Nanobody design against ribosomal protein uS17

Target, small ribosomal subunit protein uS17 from the Patescibacteria group: MTTTNSSKRTDVRRSLIGTVTSNAMAKTIVVRVERMVQHPKYGKTYMVSKKYKAHDAEGKARLGDVVEIQETRPLSADKRWRYIKTITENK

Starting nanobody (VHH): EVQLVESGGGVVQPGGSLRLSCAASGSISSLQFMAWYRQAPGKQRELVALILLSGVTNSADSVKGRFTISRVNAKDTVYLQMNSLRPEDTALYYCYMADNVGLRLLSYWGQGTLVTVSS

In silico complex, binder last:
């Protein structure tokens, strides 16, 4: 019996959710994306994070916001992401 | 494959409380983002509250101070404590979980649990 997939959508565009840690550059935000990983040798879990530069053409994202960013064609050597939306504001 | 199972919905009087829970099962790596959404009849689905892996939380202005989101990472479970319920909180509540795997956001939705607030 074929199990029905609750979502058939395959998003070909990469998307990430994280926290804005910098909006000091014009039209550019830095978003911290966190993952929990298990140490292969010691077995303990720990959090790792990576920062991504994203284009924010309208300057909508503010420091501390939880945002979604999406992969886009390269805007520069290290800017391959763009701001999509603020999920929640940091108040 | 990941499956989300919600529970805790029901009928409650105004001012009452409910606690929703949602557990993920299956081939799970690391759920970065957990959230509750709701959809009332004739309205768009809206975010109620979210919680990140770091423990950062946020919620919609309409529920701030009344709803509290929490998670237990060892069980891949998210909870929504709903206090001081109002008739406008009546909706189908959906669990949402997302994982940042290989620079992809893999999204999972529950089927929803109904909350009805009426006297």
């Amino acid at each position: 019996m074929t199990t029905t997939n609750s979502s058939k959508r395959t998003d070909v565009r990469r998307s990430l959710i994280g926290t804005v840690t910098s909006n000091a550059m014009a039209k550019t935000i830095v978003v911290r994306v966190e993952r929990m990983v298990q140490h292969p040798k010691y077995g303990k879990t720990y959090m790792v994070s990576k920062k991504y530069k994203a284009h924010d053409a309208e300057g909508k994202a503010r420091l501390g916001d939880v945002v979604e960013i999406q992969e886009t064609r390269p805007l520069s050597a290290d800017k391959r992401w763009r701001y999509i939306k603020t999920i929640t504001e940091n108040k | 494959e990941v499956q989300l199972v919600e529970s805790g919905g029901g009928v409650v009087q105004p001012g009452g409380s409910l606690r929703l829970s949602c557990a993920a099962s299956g081939s799970i790596s690391s759920l970065q983002f957990m959230a509750w959404y709701r959809q009332a009849p004739g309205k768009q689905r809206e975010l109620v509250a979210l919680i990140l892996l770091s423990g950062v939380t946020n919620s919609a202005d309409s529920v701030k101070g009344r709803f509290t989101i929490s998670r237990v990472n060892a069980k891949d479970t998210v909870y929504l404590q709903m206090n001081s319920l109002r008739p406008e909180d009546t909706a189908l509540y959906y669990c949402y979980m997302a994982d940042n795997v290989g620079l992809r956001l893999l999204s999972y939705w529950g089927q929803g649990t109904l909350v009805t607030v009426s006297s």

The site spans the target's strands and loops around Lys8 to Thr19, Val33 to Met36, Gly64 to Glu68 and Lys85 to Lys91. Every structure here is predicted, and every verdict on binding is calculated from those structures, not measured. Numbering runs sequentially along each chain, with no antibody scheme. All replacements are in the nanobody, whose starting version is the initial running best and has no reliable modelled pose.

The first candidate changes serine 30 to valine and phenylalanine 33 to isoleucine in CDR1, leucine 50 to glutamine in CDR2, and arginine 104 to lysine in CDR3. None of the old residues has a known contact. The calculation disfavors it, and with the pose still uncertain, no structural reason can be given.

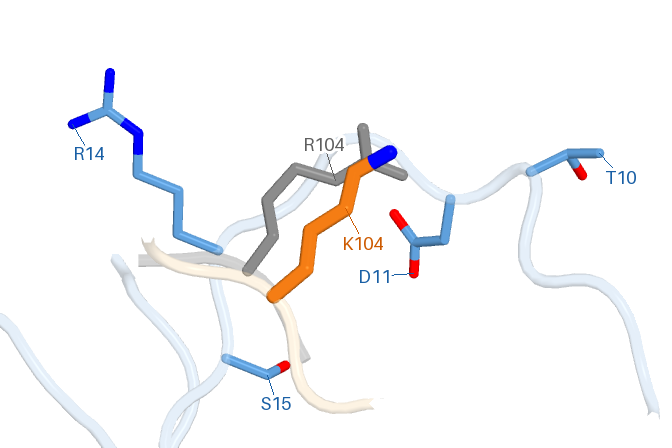
Arginine 104 to lysine near target Thr10, Asp11, Arg14 and Ser15, with the old side chain gray, the new one orange and target residues blue. Throughout, dashed lines are the polar contacts of just the one model drawn; a bond that most other predictions lack is treated as absent in the text.

Again from the unplaced start, a candidate takes phenylalanine 33 to isoleucine, leucine 53 to phenylalanine, asparagine 100 to phenylalanine and leucine 103 to tyrosine. Computed binding goes down. The added aromatic rings bring no dependable pose.

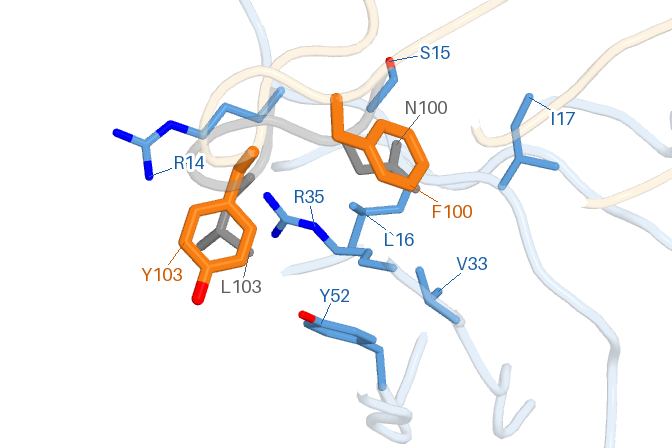
Leucine 103 to tyrosine and asparagine 100 to phenylalanine, with target Arg14, Leu16, Val33 and Arg35.

Next comes a single CDR2 replacement, leucine 52 to tyrosine, also at a position with no known partner. This is expected to be a weaker binder than the start. Its placement remains too uncertain to say why.

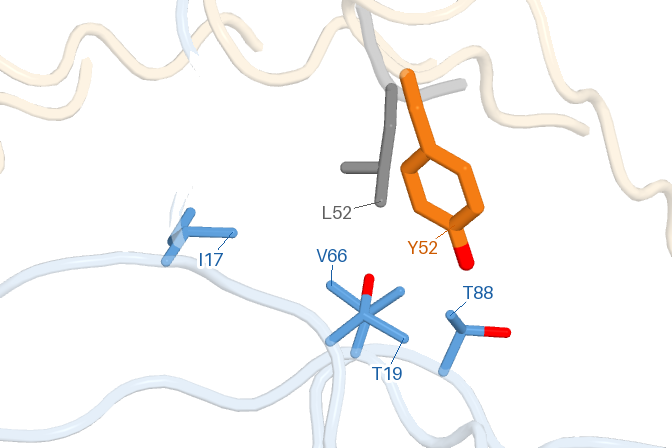
Leucine 52 to tyrosine, with target Ile17, Thr19, Val66 and Thr88.

Another candidate combines serine 54 to tryptophan, leucine 103 to proline, arginine 104 to glutamate and leucine 105 to tryptophan, none with established contacts. It is disfavored by the calculation and finds no settled position on the target, so the start remains the running best.

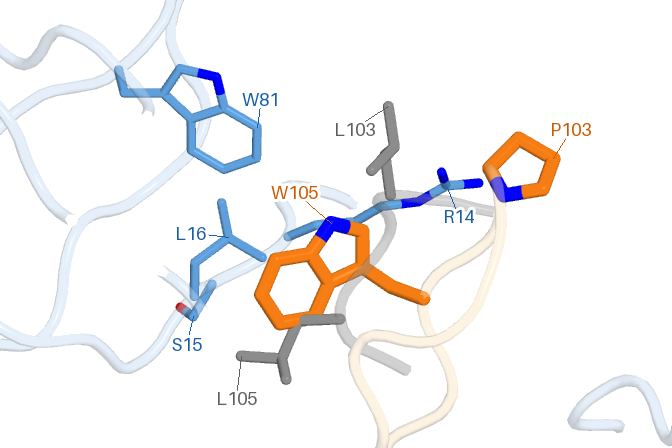
Leucine 105 to tryptophan and leucine 103 to proline near target Arg14, Ser15, Leu16 and Trp81, with the old binder laid onto the new pose.

Serine 54 to asparagine, valine 56 to leucine and asparagine 58 to arginine in CDR2 are then tried with leucine 103 to phenylalanine in CDR3, still without contacts to go on. Computed binding goes up, and this becomes the running best. A credible pose appears. Asn54 hydrogen bonds to target Glu34, while Leu56 only grazes target Thr19. Arg58 lies against the target's Thr88 and Asn90, hydrogen bonding to Asn90 and the Gly64 backbone. Phe103 rests on target Arg14 and pairs its backbone with that of target Ser15. Anchoring both loops may settle the pose, though no single replacement can be credited.

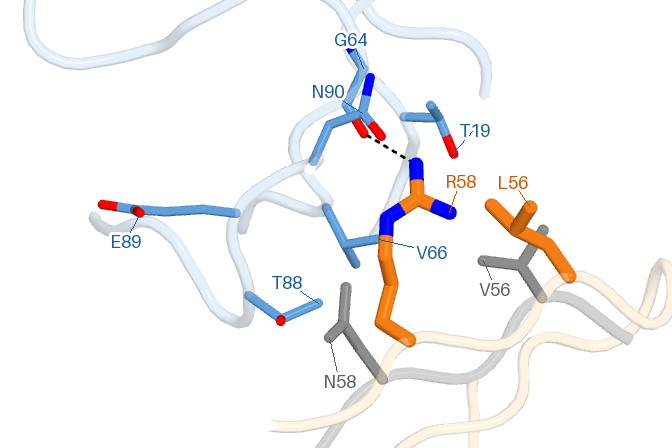
Asparagine 58 to arginine and valine 56 to leucine, with target Thr19, Gly64, Thr88 and Asn90.

The following candidate changes only phenylalanine 33 to leucine, where the ring sits against target Ile17 and Ile87. The calculation favors it, and it is carried forward. Leucine keeps both partners. The nanobody's Ser30 and Gln32 gain hydrogen bonds to the backbone of target Met36 and Glu34, respectively, and its Leu50 meets target Thr88, although Gln32 stops packing against target Ile17. The smaller side chain probably lets CDR1 seat more closely.

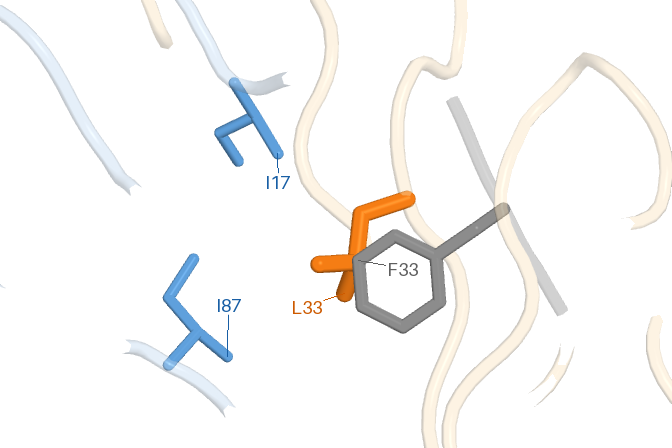
Phenylalanine 33 to leucine, with target Ile17 and Ile87.

Serine 30 to alanine, arginine 58 to serine, phenylalanine 103 to glutamate and tyrosine 108 to tryptophan come next. Ser30 bonds to the target's Met36 backbone, Arg58 reaches its Gly64, Thr88 and Asn90, and Phe103 covers its Arg14, Leu16 and Arg35; Tyr108 has no lasting contact. Computed binding falls sharply. Ala30 cannot make the side-chain hydrogen bond, and Ser58 reaches only target Thr88. Glu103 forms salt bridges with target Arg14 and Lys50 but loses the backbone pairing with Ser15. The new charge pairs apparently cannot make up for the lost anchors.

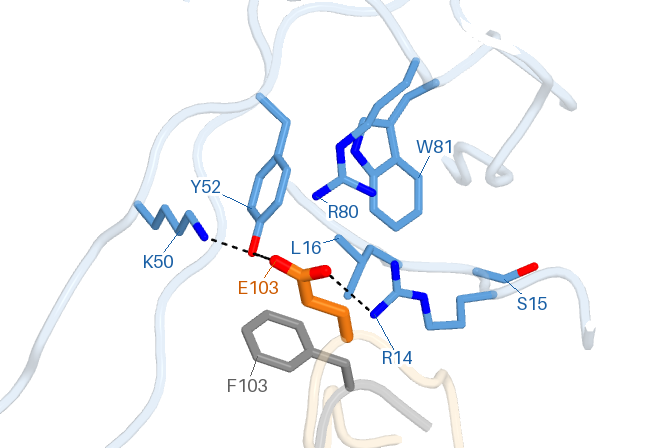
Phenylalanine 103 to glutamate, with target Arg14, Ser15, Leu16, Lys50 and Tyr52.

A further candidate has leucine 33 to tyrosine, glycine 102 to glutamine, leucine 106 to tryptophan and tyrosine 108 to threonine. Leu33 contacts the two target isoleucines, Gly102 and Leu106 skim target Arg14 and Thr10, and Tyr108 is free. The result is expected to be a weaker binder. Tyr33 keeps the same partners, but the nanobody's Ser30 loses its hydrogen bond, and the CDR3 replacements add little. This fits a preference for leucine over a ring at 33, without isolating it.

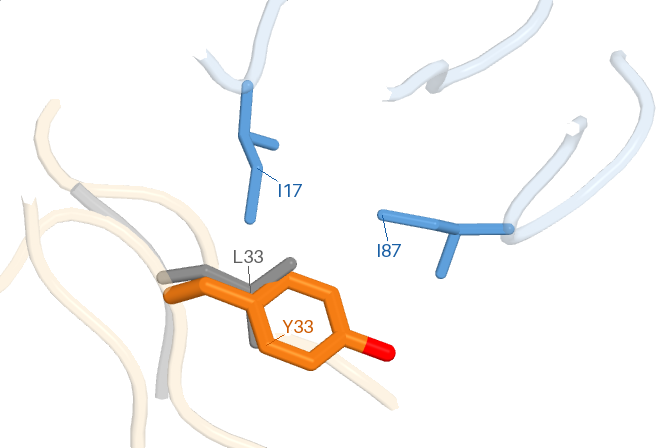
Leucine 33 to tyrosine, with target Ile17 and Ile87.

Serine 29 to methionine, leucine 53 to glutamate, arginine 104 to lysine and tyrosine 108 to phenylalanine are tested together. Of the old residues, only Leu53 has substantial contacts, lying across target Glu34, Arg35, Met36 and Met47. The calculation strongly disfavors this candidate. The pose shifts, Glu53 keeps only target Met36, and the nanobody's Gln32 loses its bond to the target's Glu34 backbone. A negative charge plausibly suits this patch poorly, with methionines and another glutamate nearby.

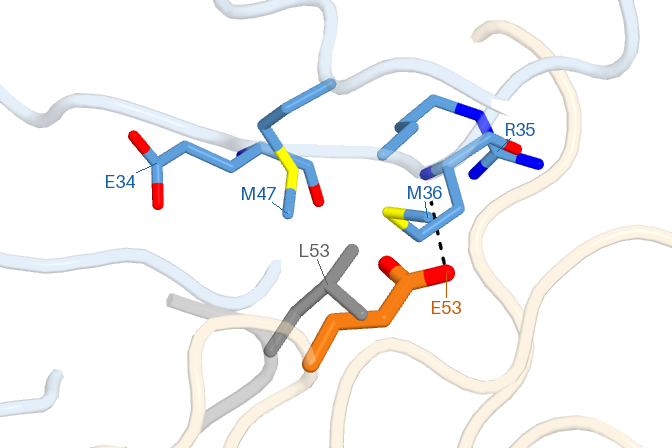
Leucine 53 to glutamate, with target Glu34, Arg35, Met36 and Met47.

Asparagine 100 to leucine, made alone, replaces a CDR3 residue that hydrogen bonds to the target's Ser15 backbone. A stronger binder is expected, and it takes over as the running best. Leu100 packs against target Leu16 and Arg35, and the backbone of the nanobody's Gly102 gains a hydrogen bond to that arginine. Covering a leucine and the aliphatic stem of an arginine seems worth more than the original polar contact.

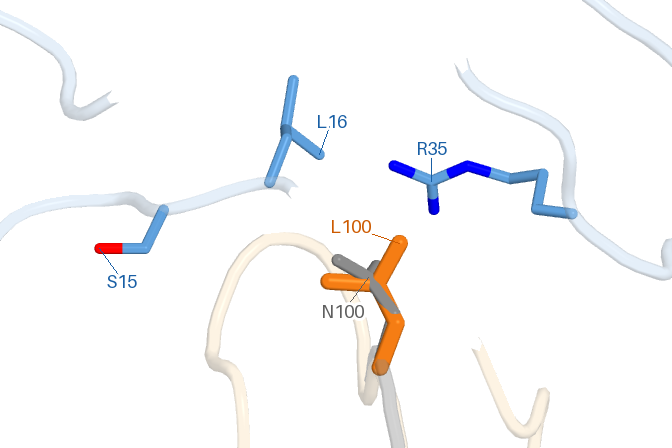
Asparagine 100 to leucine, with target Ser15, Leu16 and Arg35.

The next candidate carries serine 30 to tryptophan, leucine 50 to isoleucine, leucine 100 to valine and glycine 102 to threonine. The old residues engage the target's Met36, Thr88, Leu16 and Arg35. Computed binding drops. Ile50 keeps target Thr88, but Val100 makes only glancing contact, and Trp30 now lies on target Leu16 and Arg35. Thr102 loses its hold, and the nanobody's Phe103 no longer pairs with target Ser15. Valine may be too short, and the tryptophan may crowd CDR3.

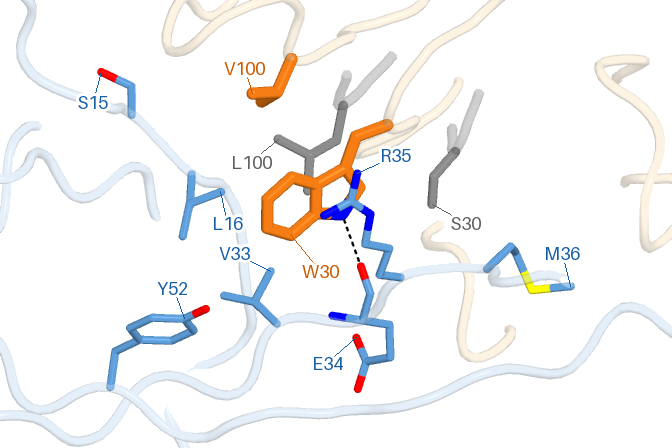
Serine 30 to tryptophan and leucine 100 to valine, with target Leu16, Glu34, Arg35 and Met36.

Arginine 104 to tyrosine alters a CDR3 residue with no persistent target contact. Computed binding is essentially unchanged, and the running best stays. The ring does settle against target Val12 and Arg14, but this extra contact yields no clear predicted gain.

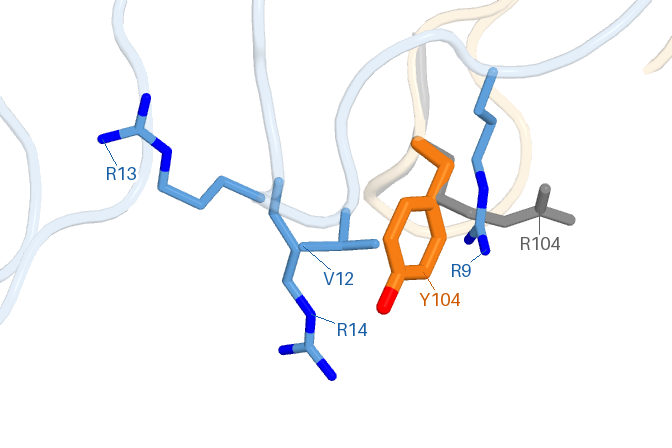
Arginine 104 to tyrosine near target Arg9, Val12, Arg13 and Arg14, with the old binder laid onto the new pose.

Arginine 104 to tyrosine then returns alongside threonine 57 to glutamate, glycine 102 to asparagine and serine 107 to lysine. Among the old residues, only Gly102 holds the target, at Arg35. This combination is favored by the calculation and becomes the running best. Tyr104 lies along target Val12, Arg13 and Arg14. Lys107 forms a salt bridge with target Glu68, despite the like charge of target Lys85 nearby, and the nanobody's Leu105 also meets Glu68. Asn102 only brushes target Arg14, and Glu57 makes no stable contact. Since the tyrosine alone changes little, the salt bridge is a plausible but unproven contributor.

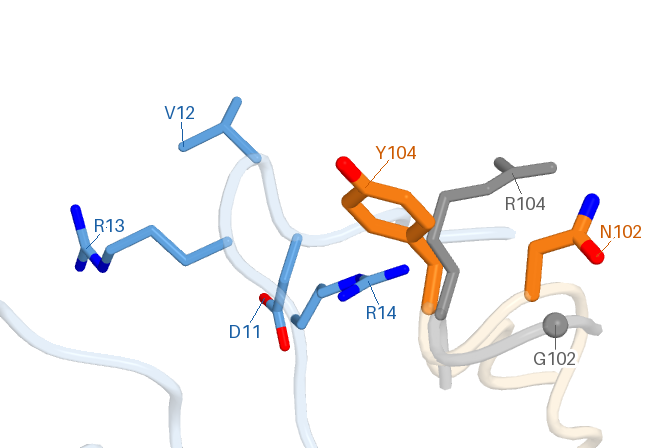
Arginine 104 to tyrosine and glycine 102 to asparagine near target Asp11, Val12, Arg13 and Arg14, with the old binder laid onto the new pose.

Leucine 31 to proline changes a CDR1 residue that does not engage the target. The calculation rates it about level with the running best, and it is not kept. Proline makes no contact either. The nanobody's Ser30 loses its hydrogen bond while its Leu50 gains target Ile87, changes that may offset each other.

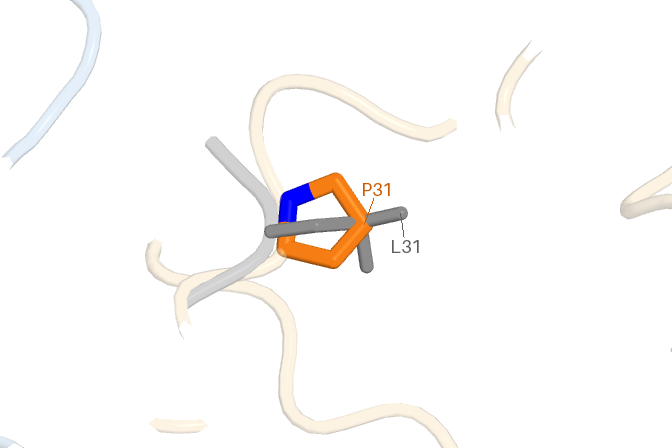
Leucine 31 to proline, with no target residue close enough to be drawn.

Another candidate makes leucine 52 to serine, alanine 98 to threonine, leucine 100 to glutamine and tyrosine 108 to aspartate. In the running best, Leu52 contacts target Val66, Ala98 grazes target Ile17, Leu100 covers target Leu16 and Arg35, and Tyr108 rests on target Lys8. A far weaker binder is expected. No trustworthy pose remains, probably because several nonpolar contacts are removed at once.

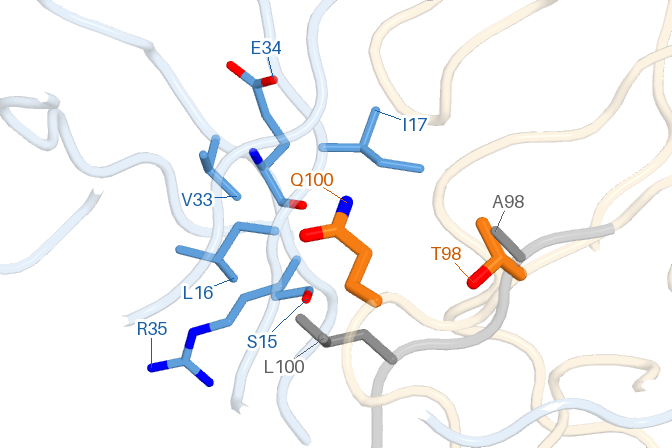
Leucine 100 to glutamine and alanine 98 to threonine near target Leu16, Ile17 and Arg35, with the variant laid onto the earlier design's pose.

Arginine 58 to glutamine, phenylalanine 103 to aspartate, tyrosine 104 to tryptophan and lysine 107 to histidine replace residues that hold, respectively, the target's Gly64 and Thr88 to Asn90, its Arg14 to Leu16 and Arg35, its Val12 to Arg14, and its Glu68. Computed binding goes down steeply. Gln58 loses the arginine's hydrogen bonds, and His107 loses the salt bridge. Trp104 extends to target Asp11. Asp103 keeps the backbone pairing and forms salt bridges with target Arg14 and Arg35, but leaves Leu16. The losses seem to outweigh these additions, though their shares cannot be separated.

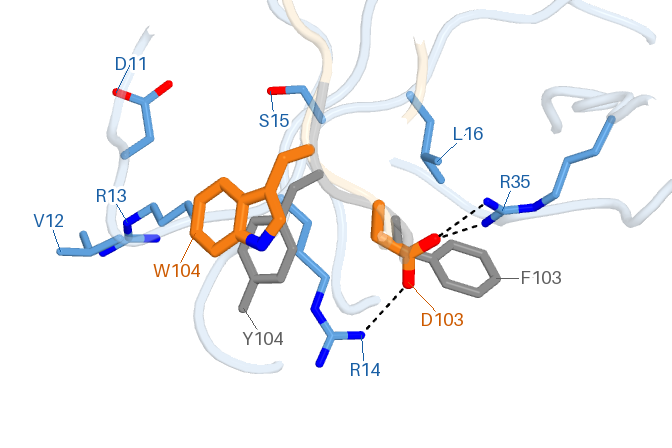
Phenylalanine 103 to aspartate and tyrosine 104 to tryptophan, with target Asp11 to Leu16 and Arg35.

The overall best design carries Leu33, Asn54, Leu56, Glu57, Arg58, Leu100, Asn102, Phe103, Tyr104 and Lys107. It has a confidently modelled interface and is expected to be a far stronger binder than the start.

Final sequence: EVQLVESGGGVVQPGGSLRLSCAASGSISSLQLMAWYRQAPGKQRELVALILLNGLERSADSVKGRFTISRVNAKDTVYLQMNSLRPEDTALYYCYMADLVNFYLLKYWGQGTLVTVSS

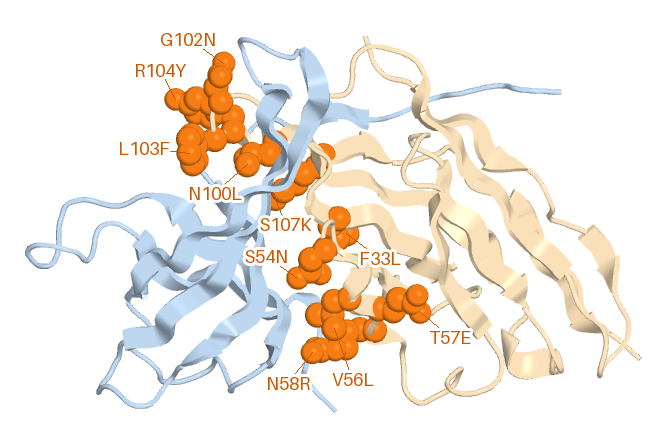
The whole final complex, with the target pale blue, the binder pale orange and side chains that differ from the start as orange spheres.

The predictions favor nonpolar cover over this target's strands. The clearest evidence, from single replacements, is for leucine at nanobody position 33 against target Ile17 and Ile87, and at 100 against target Leu16 and Arg35. The best model also uses Leu52 on target Val66, Leu53 on the target's methionines, Leu105 along target Ser15 to Ile17, and Phe103 over target Arg14 and Leu16, with its backbone paired to Ser15.

Polar anchors surround that core, supported less directly: a long, hydrogen-bonding arginine at 58 for the target's Gly64, Glu89 and Asn90, Ser30 and Gln32 for exposed target backbone, and Asn54 for target Glu34. Lys107 pairs with target Glu68, and the framework's Asp61 with target Lys91. Positions 31 and 104 appear more tolerant.

The predictions disfavor a ring at 33 and, in combined replacements, shorter side chains at 58, valine or glutamine at 100, and acids at 53 or 103. Although the target is rich in arginine and lysine, candidates that trade nonpolar packing for salt bridges to them fare poorly in the calculation.